# Mutating a minibinder against an AIG2-like domain

The target is a gamma-glutamylcyclotransferase AIG2-like domain-containing protein from Pseudomonadota.

Target sequence: MMQHLFVYGTLAPNRDNHSIMTPINNGSWQPATIRGQLMADGGWGSALGFPAVIPDEQGDMVAGWVFSSDDLVNHWARLDEFEGEAYQRIEVTATLDNGAKIQTFVYALDNLQHY

Starting minibinder: SESPAEEEERARLIREAAAELLELARRNFERGNYEMIRRILREARAIVRKAHAPPSLRREIRRRFRELLADAPPEVDVDAVFAD

Computed backbone of the complex, before any changes:
């Protein structure tokens, strides 16, 4: 059961938290974009280099990666814990470099300030 | 590798994020909203992990939450959240 995660922050290849992804078997990484608003002052981690996106089909191009694996199903709980309460995992459409569209999960902004 | 100046700035930013979360926890503690405090603790844990906070800074942040929440009921367990 192949699942996908769009990665636009520190989980990406050659980034500070990429090691969080390495236990996930059978993975592949493809450059991709989604549409949205990348928050300059969003989330609790933006100053620390933890960007937060608000997906928006009318928004800007947000560059990143689609990570694909049939082992993701075994890791969602761990990834959710790592990303924290400031993020929610939702589905969006990503565009691969070859123009193909793919349905993918993304960790998007979920604001704690209401609490 | 990170310079001493970069390390100090990263620590400052981690403390700032933790301070905001401590204030949110304080407000929710005054309201008795313990489910929200548990969420705030999990967010603080995520910040220290994602930012690679050094052990001394992780202990400092854990201590500040423990002091704030000393009188909280057992379902709010700072040490359980920050374990490992």

Every structure and outcome here is a computed prediction, not an experimental measurement.

## 1. V48L and R49N

On the binder's second helix, Val48 has no steady target contact, while Arg49 forms a salt bridge with the target's Glu81. How do V48L and R49N alter recognition?

Predicted recognition improves, and both mutations are carried forward. Leu48 also lacks steady contact, and Asn49 only grazes the target's Asn17. That salt bridge seems dispensable, but the contacts do not explain the gain.

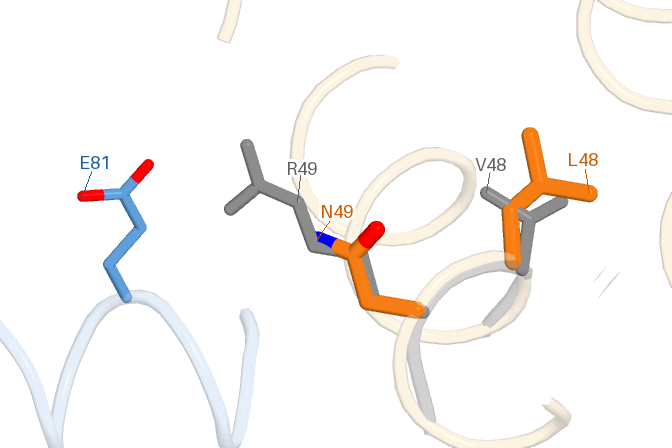
R49N and V48L beside the target's Glu81, with old side chains gray, new ones orange and target residues blue. These views use one predicted model apiece and draw its polar contacts as dashes; the description keeps to bonds found in a majority of the models.

## 2. E43L and H52F

The binder's Glu43, on helix 2, rests against the target's Trp44, Ala86 and Leu112 and hydrogen-bonds to the backbone of Glu85 and Ala86. Its loop residue His52 hydrogen-bonds to the target's Asn17 and Asp16 backbone. Is it true that E43L with H52F would impair recognition?

True, predicted recognition falls sharply, and no reliable pose emerges. Neither new side chain can make those hydrogen bonds, so either could be responsible.

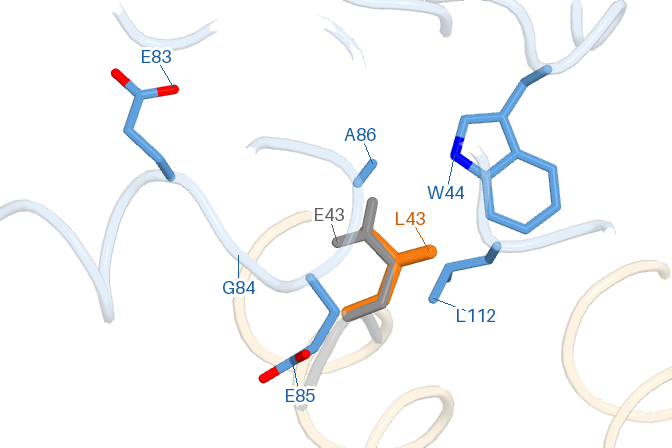
E43L overlaid on the earlier design's pose, near the target's Trp44, Glu85, Ala86 and Leu112.

## 3. A17Q and R31F

On binder helix 1, Ala17 makes no steady contact and Arg31 brushes the target's Tyr115. Should we keep A17Q and R31F, or toss them?

Toss them: predicted binding is far worse, and the binder cannot be placed with confidence. Such sparse original contacts do not explain why.

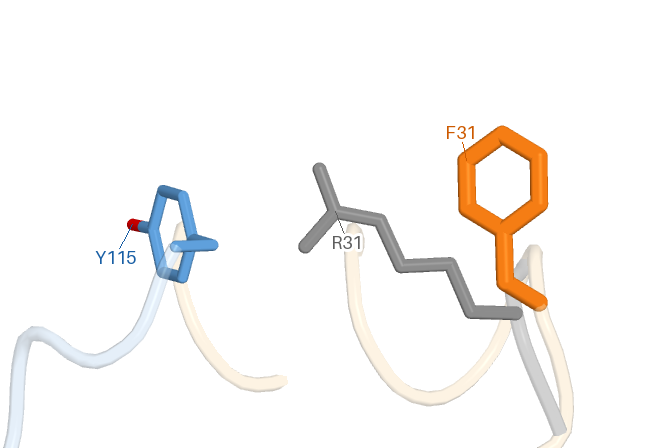
R31F overlaid on the earlier design's pose, near the target's Tyr115.

## 4. M36E

Met36, on binder helix 2, lightly touches the target's Leu112. Would you estimate that M36E strengthens, weakens or preserves binding?

It strengthens binding, by this estimate, and joins the best design so far. Glu36 lies against the target's Tyr115, which may help, although the binder's Arg39 loses a salt bridge to Asp110 and its Glu43 stops packing against Ala86.

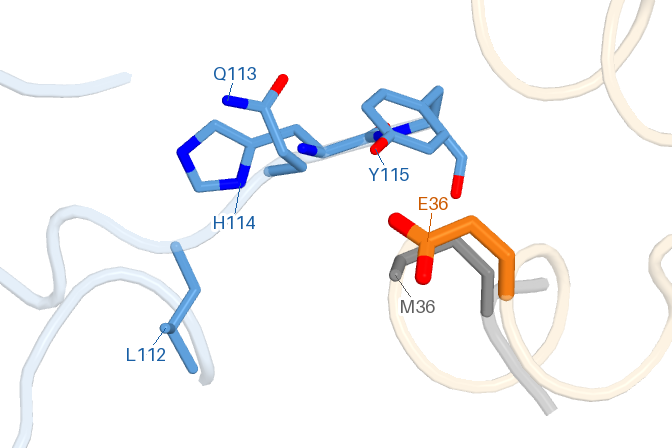
M36E beside the target's Leu112 and Tyr115.

## 5. E20Y and H52K

Glu20, on binder helix 1, leans on the target's Trp44, and His52 bonds to the target's Asp16 and Asn17. Do E20Y and H52K impair binding?

Yes, predicted binding suffers badly. Tyr20 reaches both Trp44 and Tyr115, while Lys52 keeps the Asp16 backbone bond but loses Asn17. That loss may matter, though the pair cannot be separated.

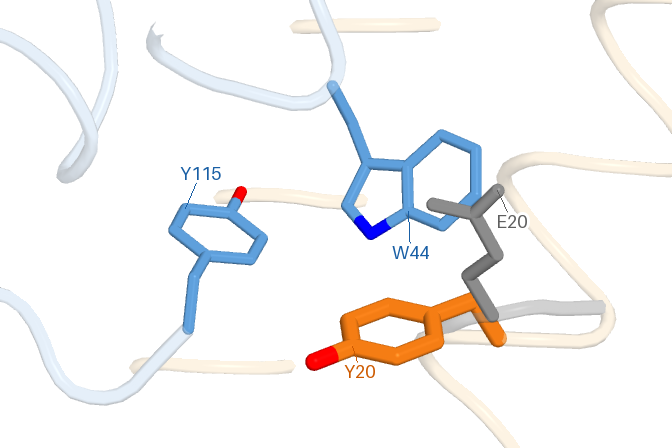
E20Y beside the target's Trp44 and Tyr115.

## 6. E43K

The binder's Glu43 touches the target's Trp44 and bonds to the backbone of Glu85 and Ala86. How does E43K alone alter recognition?

Predicted recognition worsens greatly, leaving no dependable pose. An acidic target might seem to invite lysine, but this site probably presents backbone NH groups, whose hydrogen bonds a carboxylate can accept and lysine's charged amine cannot.

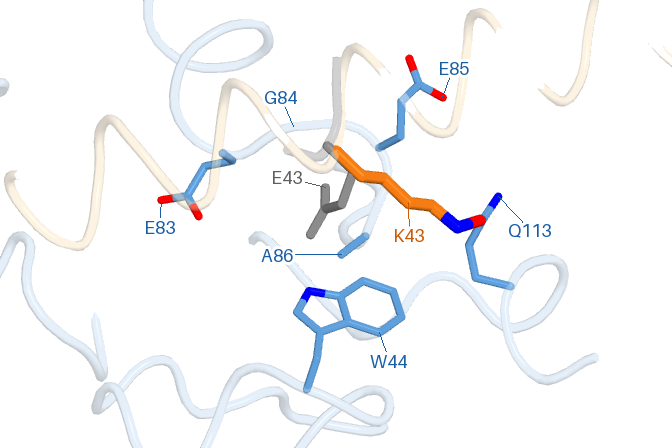
E43K near the target's Trp44, Glu85 and Ala86.

## 7. E75S

Glu75 sits in a binder loop without steady target contact. Would E75S harm recognition?

No, predicted recognition stays about level, and the mutation is not adopted. Ser75 also lies away from the target, which likely explains the indifference.

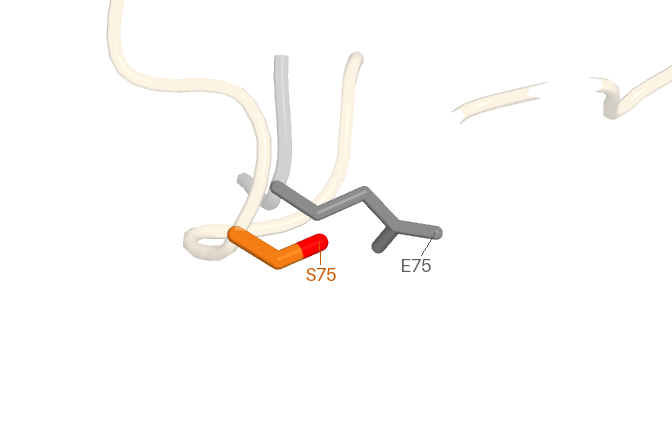
E75S, with no target residue close enough to draw.

## 8. E36D and R42L

On binder helix 2, Glu36 touches the target's Tyr115, and Arg42 packs against and salt-bridges the target's Glu85. Are E36D and R42L worth keeping?

It hardly matters for predicted binding, so the best design so far stands. Asp36 and Leu42 retain the packing, but the salt bridge goes. The binder's Arg39 may compensate, gaining a salt bridge to Asp110 plus packing and hydrogen bonding with Tyr115.

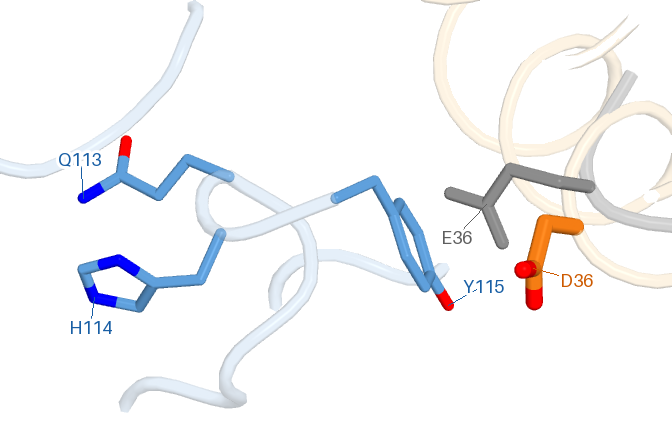
E36D beside the target's Gln113, His114 and Tyr115.

## 9. H52Y

The binder's His52 hydrogen-bonds to the target's Asn17 and Asp16 backbone. What is your best estimate for H52Y: stronger, weaker or preserved binding?

Weaker, by this estimate. Tyr52 keeps those bonds and even adds packing against these residues, so the contacts do not explain the decline. Histidine's smaller ring may simply fit better.

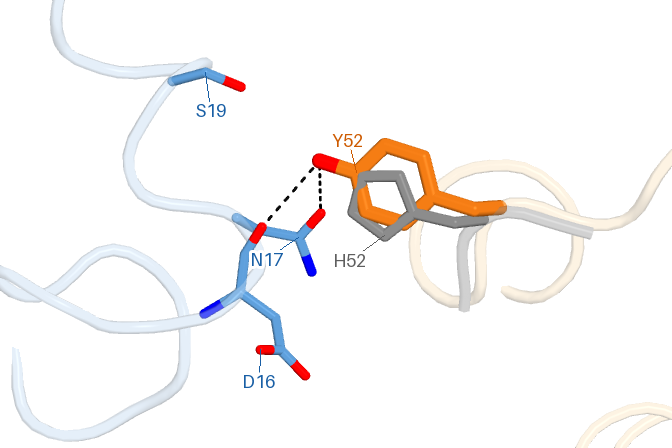
H52Y beside the target's Asp16, Asn17 and Ser19.

## 10. R45N

Arg45, on binder helix 2, lies against the target's Glu81 and forms a salt bridge with it. Does R45N impair binding?

No, predicted binding is essentially intact, though the mutation is not retained. Asn45 has no steady contact, suggesting that this bridge contributes little.

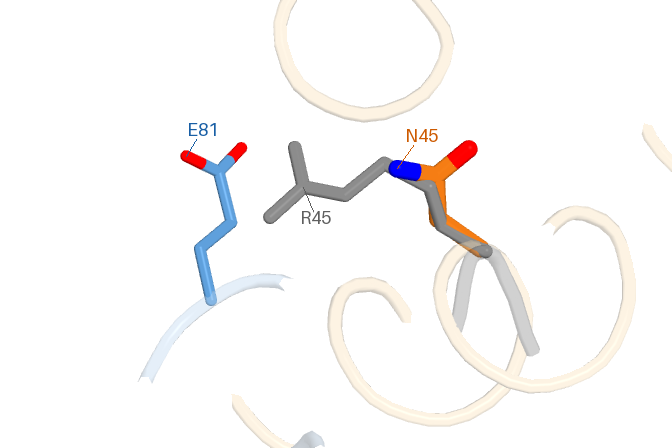
R45N near the target's Glu81.

## 11. N28D and F82L

Asn28, on binder helix 1, skims the target's Tyr115, while the binder's Phe82, on helix 4, has no steady contact. What do N28D and F82L do to recognition?

Predicted recognition improves, and both enter the best design so far. Neither new residue holds a steady target contact, so any explanation may lie within the binder itself.

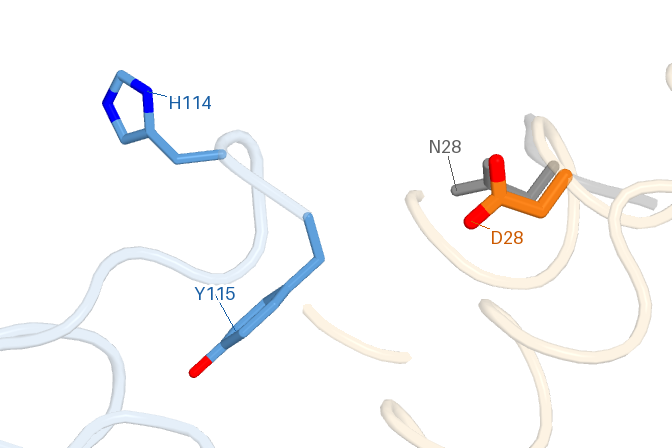
N28D near the target's His114 and Tyr115.

## 12. A46G and I47V

On binder helix 2, Ala46 grazes the target's Glu81 to Gly84 stretch, and Ile47 packs against the target's Trp44. True or false: would A46G with I47V impair recognition?

True, and the predicted damage is severe, with no trustworthy pose. Glycine may loosen the helix, valine may cover Trp44 less well, or both.

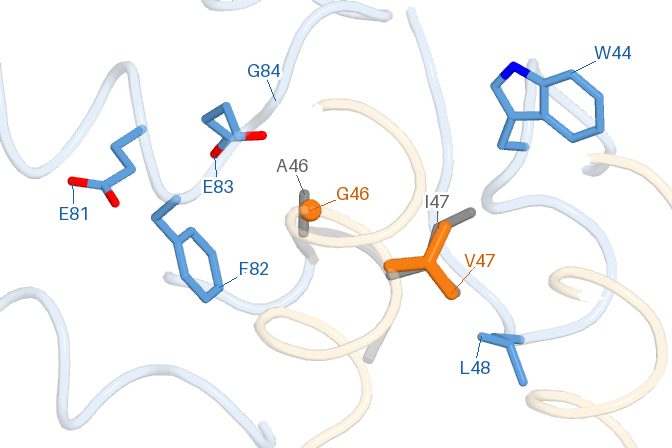
I47V and A46G near the target's Trp44, Leu48 and Glu81 to Gly84.

## 13. R27Q and R45Y

Arg27, on binder helix 1, has no steady contact, while Arg45 pairs with the target's Glu81. Do we keep or toss R27Q and R45Y?

Toss them, as predicted binding drops steeply. Neither replacement contacts the target steadily. R45N gave up the same bridge harmlessly, so tyrosine's bulk or the change at 27 is a likelier cause.

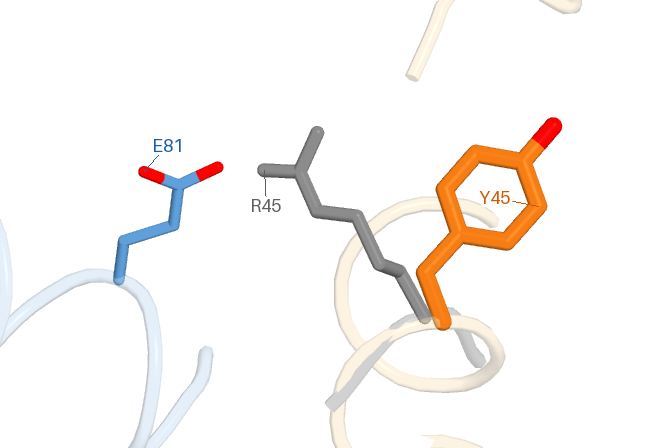
R45Y near the target's Glu81.

## 14. E43M and R45K

The binder's Glu43 now packs against the target's Trp44, Glu85 and Leu112 alongside its backbone bonds, and Arg45 bridges to the target's Glu81. Would you expect E43M with R45K to strengthen, weaken or preserve binding?

The estimate is much weaker binding. Lys45 keeps the bridge and Met43 the packing, which leaves the missing backbone bonds as the main suspect.

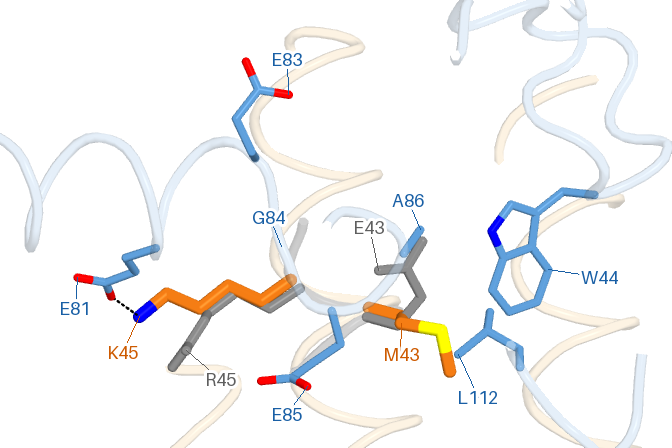
E43M and R45K near the target's Trp44, Glu81, Glu85, Ala86 and Leu112.

## 15. A51L

Ala51, at the end of binder helix 2, sits against the target's Phe50. Does A51L impair binding?

Yes, heavily, in the prediction. Leu51 still touches Phe50, and the binder's Ala17 gains the target's Leu48. But binder residues Ile14, Glu20 and Arg39 lose their contact with Leu48, packing on Trp44 and bridge to Glu85, respectively. The larger side chain probably shifts the binder.

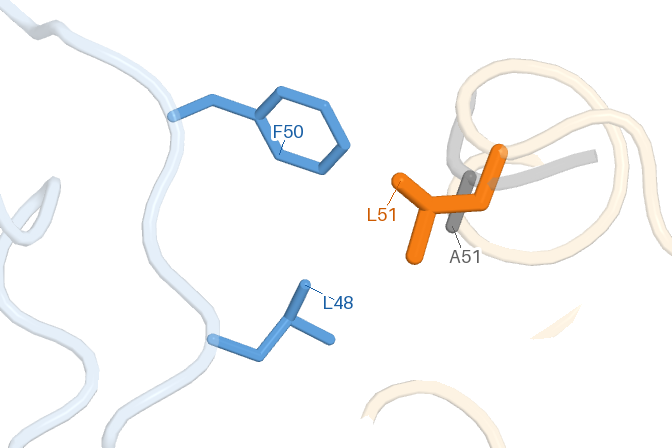
A51L beside the target's Leu48 and Phe50.

## 16. R10E and E43Q

Arg10, on binder helix 1, just reaches the target's Leu48, and Glu43 grips the target's Glu85 and Ala86 backbone. How do R10E and E43Q change recognition?

Predicted recognition is far worse. Glu10 still grazes Leu48. Gln43 keeps the backbone bonds and packs against Ala86 and Leu112, while the binder's Ala17 takes up contact with Trp44. A neutral amide may bond less strongly than a carboxylate, but the charge reversal at 10 could also contribute.

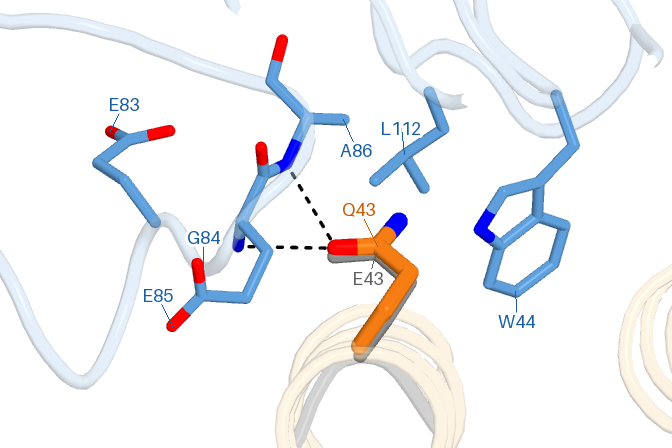
E43Q near the target's Trp44, Glu85, Ala86 and Leu112.

## 17. L21E

Leu21, on binder helix 1, presses against the target's Trp44. Is it fair to say L21E would impair recognition?

Yes, the predicted loss is large. Glu21 makes no steady contact, and the binder's Glu20 and Leu24 also let go of Trp44. Glu43 gains a hydrogen bond to that tryptophan but loses the target's Leu112. A charge probably disrupts the nonpolar cluster around the ring.

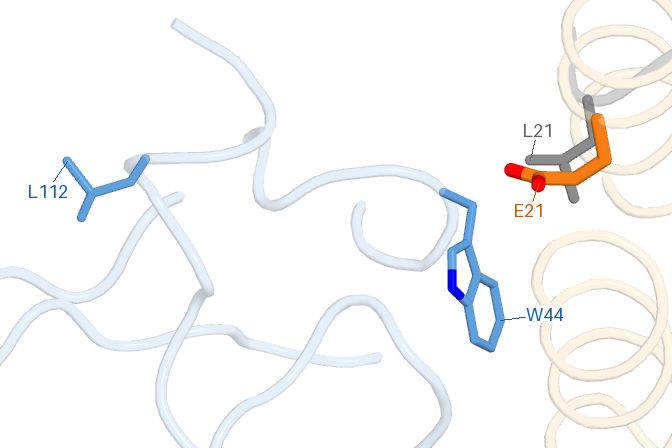
L21E near the target's Trp44 and Leu112.

## 18. L21Y and R42E

The binder's Leu21 touches the target's Trp44, and Arg42 pairs with the target's Glu85. Keep L21Y and R42E, or toss them?

Toss them: predicted binding is much poorer, with no convincing pose. Tyrosine may crowd Trp44 and glutamate may repel Glu85, but neither effect is isolated.

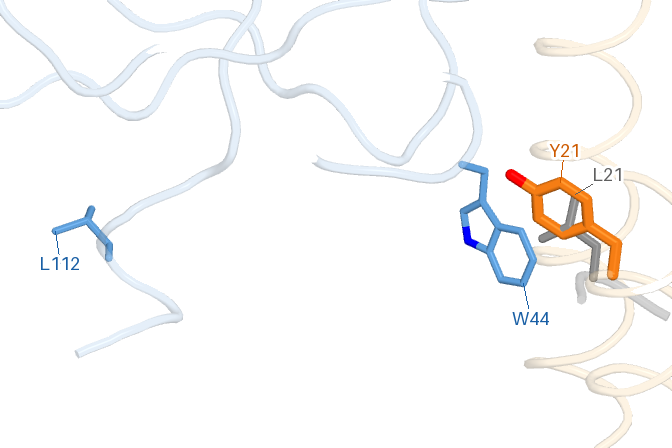
L21Y near the target's Trp44 and Leu112.

## 19. E43W

The binder's Glu43 combines backbone bonds with packing against the target's Trp44, Glu85 and Leu112. By your estimate, does E43W strengthen, weaken or preserve binding?

It weakens predicted binding greatly. Trp43 touches all those residues plus Ala86, yet the backbone bonds vanish and the binder's Glu20 leaves Trp44. Packing apparently cannot replace the carboxylate.

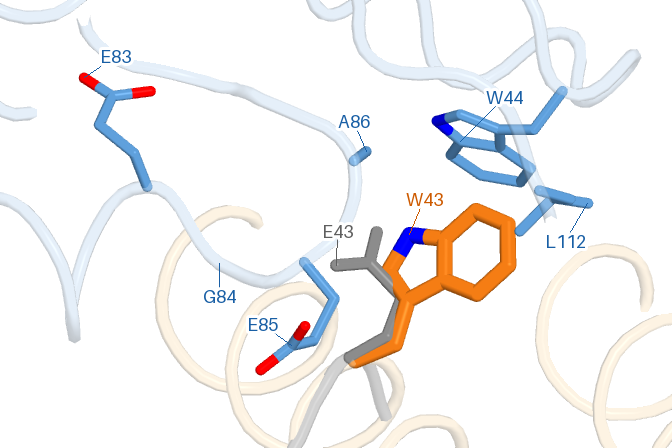
E43W near the target's Trp44, Glu85, Ala86 and Leu112.

## What the target wants

The best design overall is mutant 11, carrying N28D, M36E, V48L, R49N and F82L. It is predicted to bind far better than the start, with a confidently modelled interface.

Final sequence: SESPAEEEERARLIREAAAELLELARRDFERGNYEEIRRILREARAILNKAHAPPSLRREIRRRFRELLADAPPEVDVDAVLAD

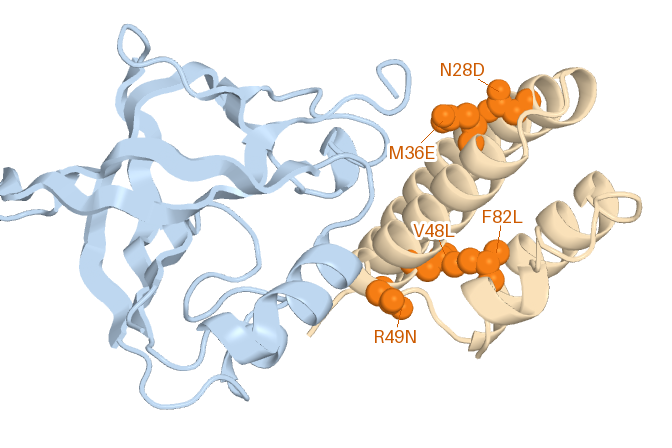
The final complex, with the target pale blue, the binder pale orange and side chains that differ from the start as orange spheres.

The predictions favor glutamate at binder position 43, bonded to the target's Glu85 and Ala86 backbone; every mutant replacing it fares far worse. They favor nonpolar cover for the target's Trp44 from Leu21, Leu24 and Ile47, a small Ala51 against the target's Phe50, and His52 beside its Asp16 and Asn17. The binder's Leu13 and Ile14 against the target's Leu48, Arg39 against Glu85, and Lys50 against Asn17, Phe50, Phe82 and Glu83 also carry the modelled interface, though none is mutated here.

The salt bridges from binder positions 42, 45 and 49 look individually expendable, and the gains come from outside the core contacts, including glutamate at 36. The predictions argue against a charge at 21, extra bulk at 51 or 52, and trading the carboxylate at 43 for more packing.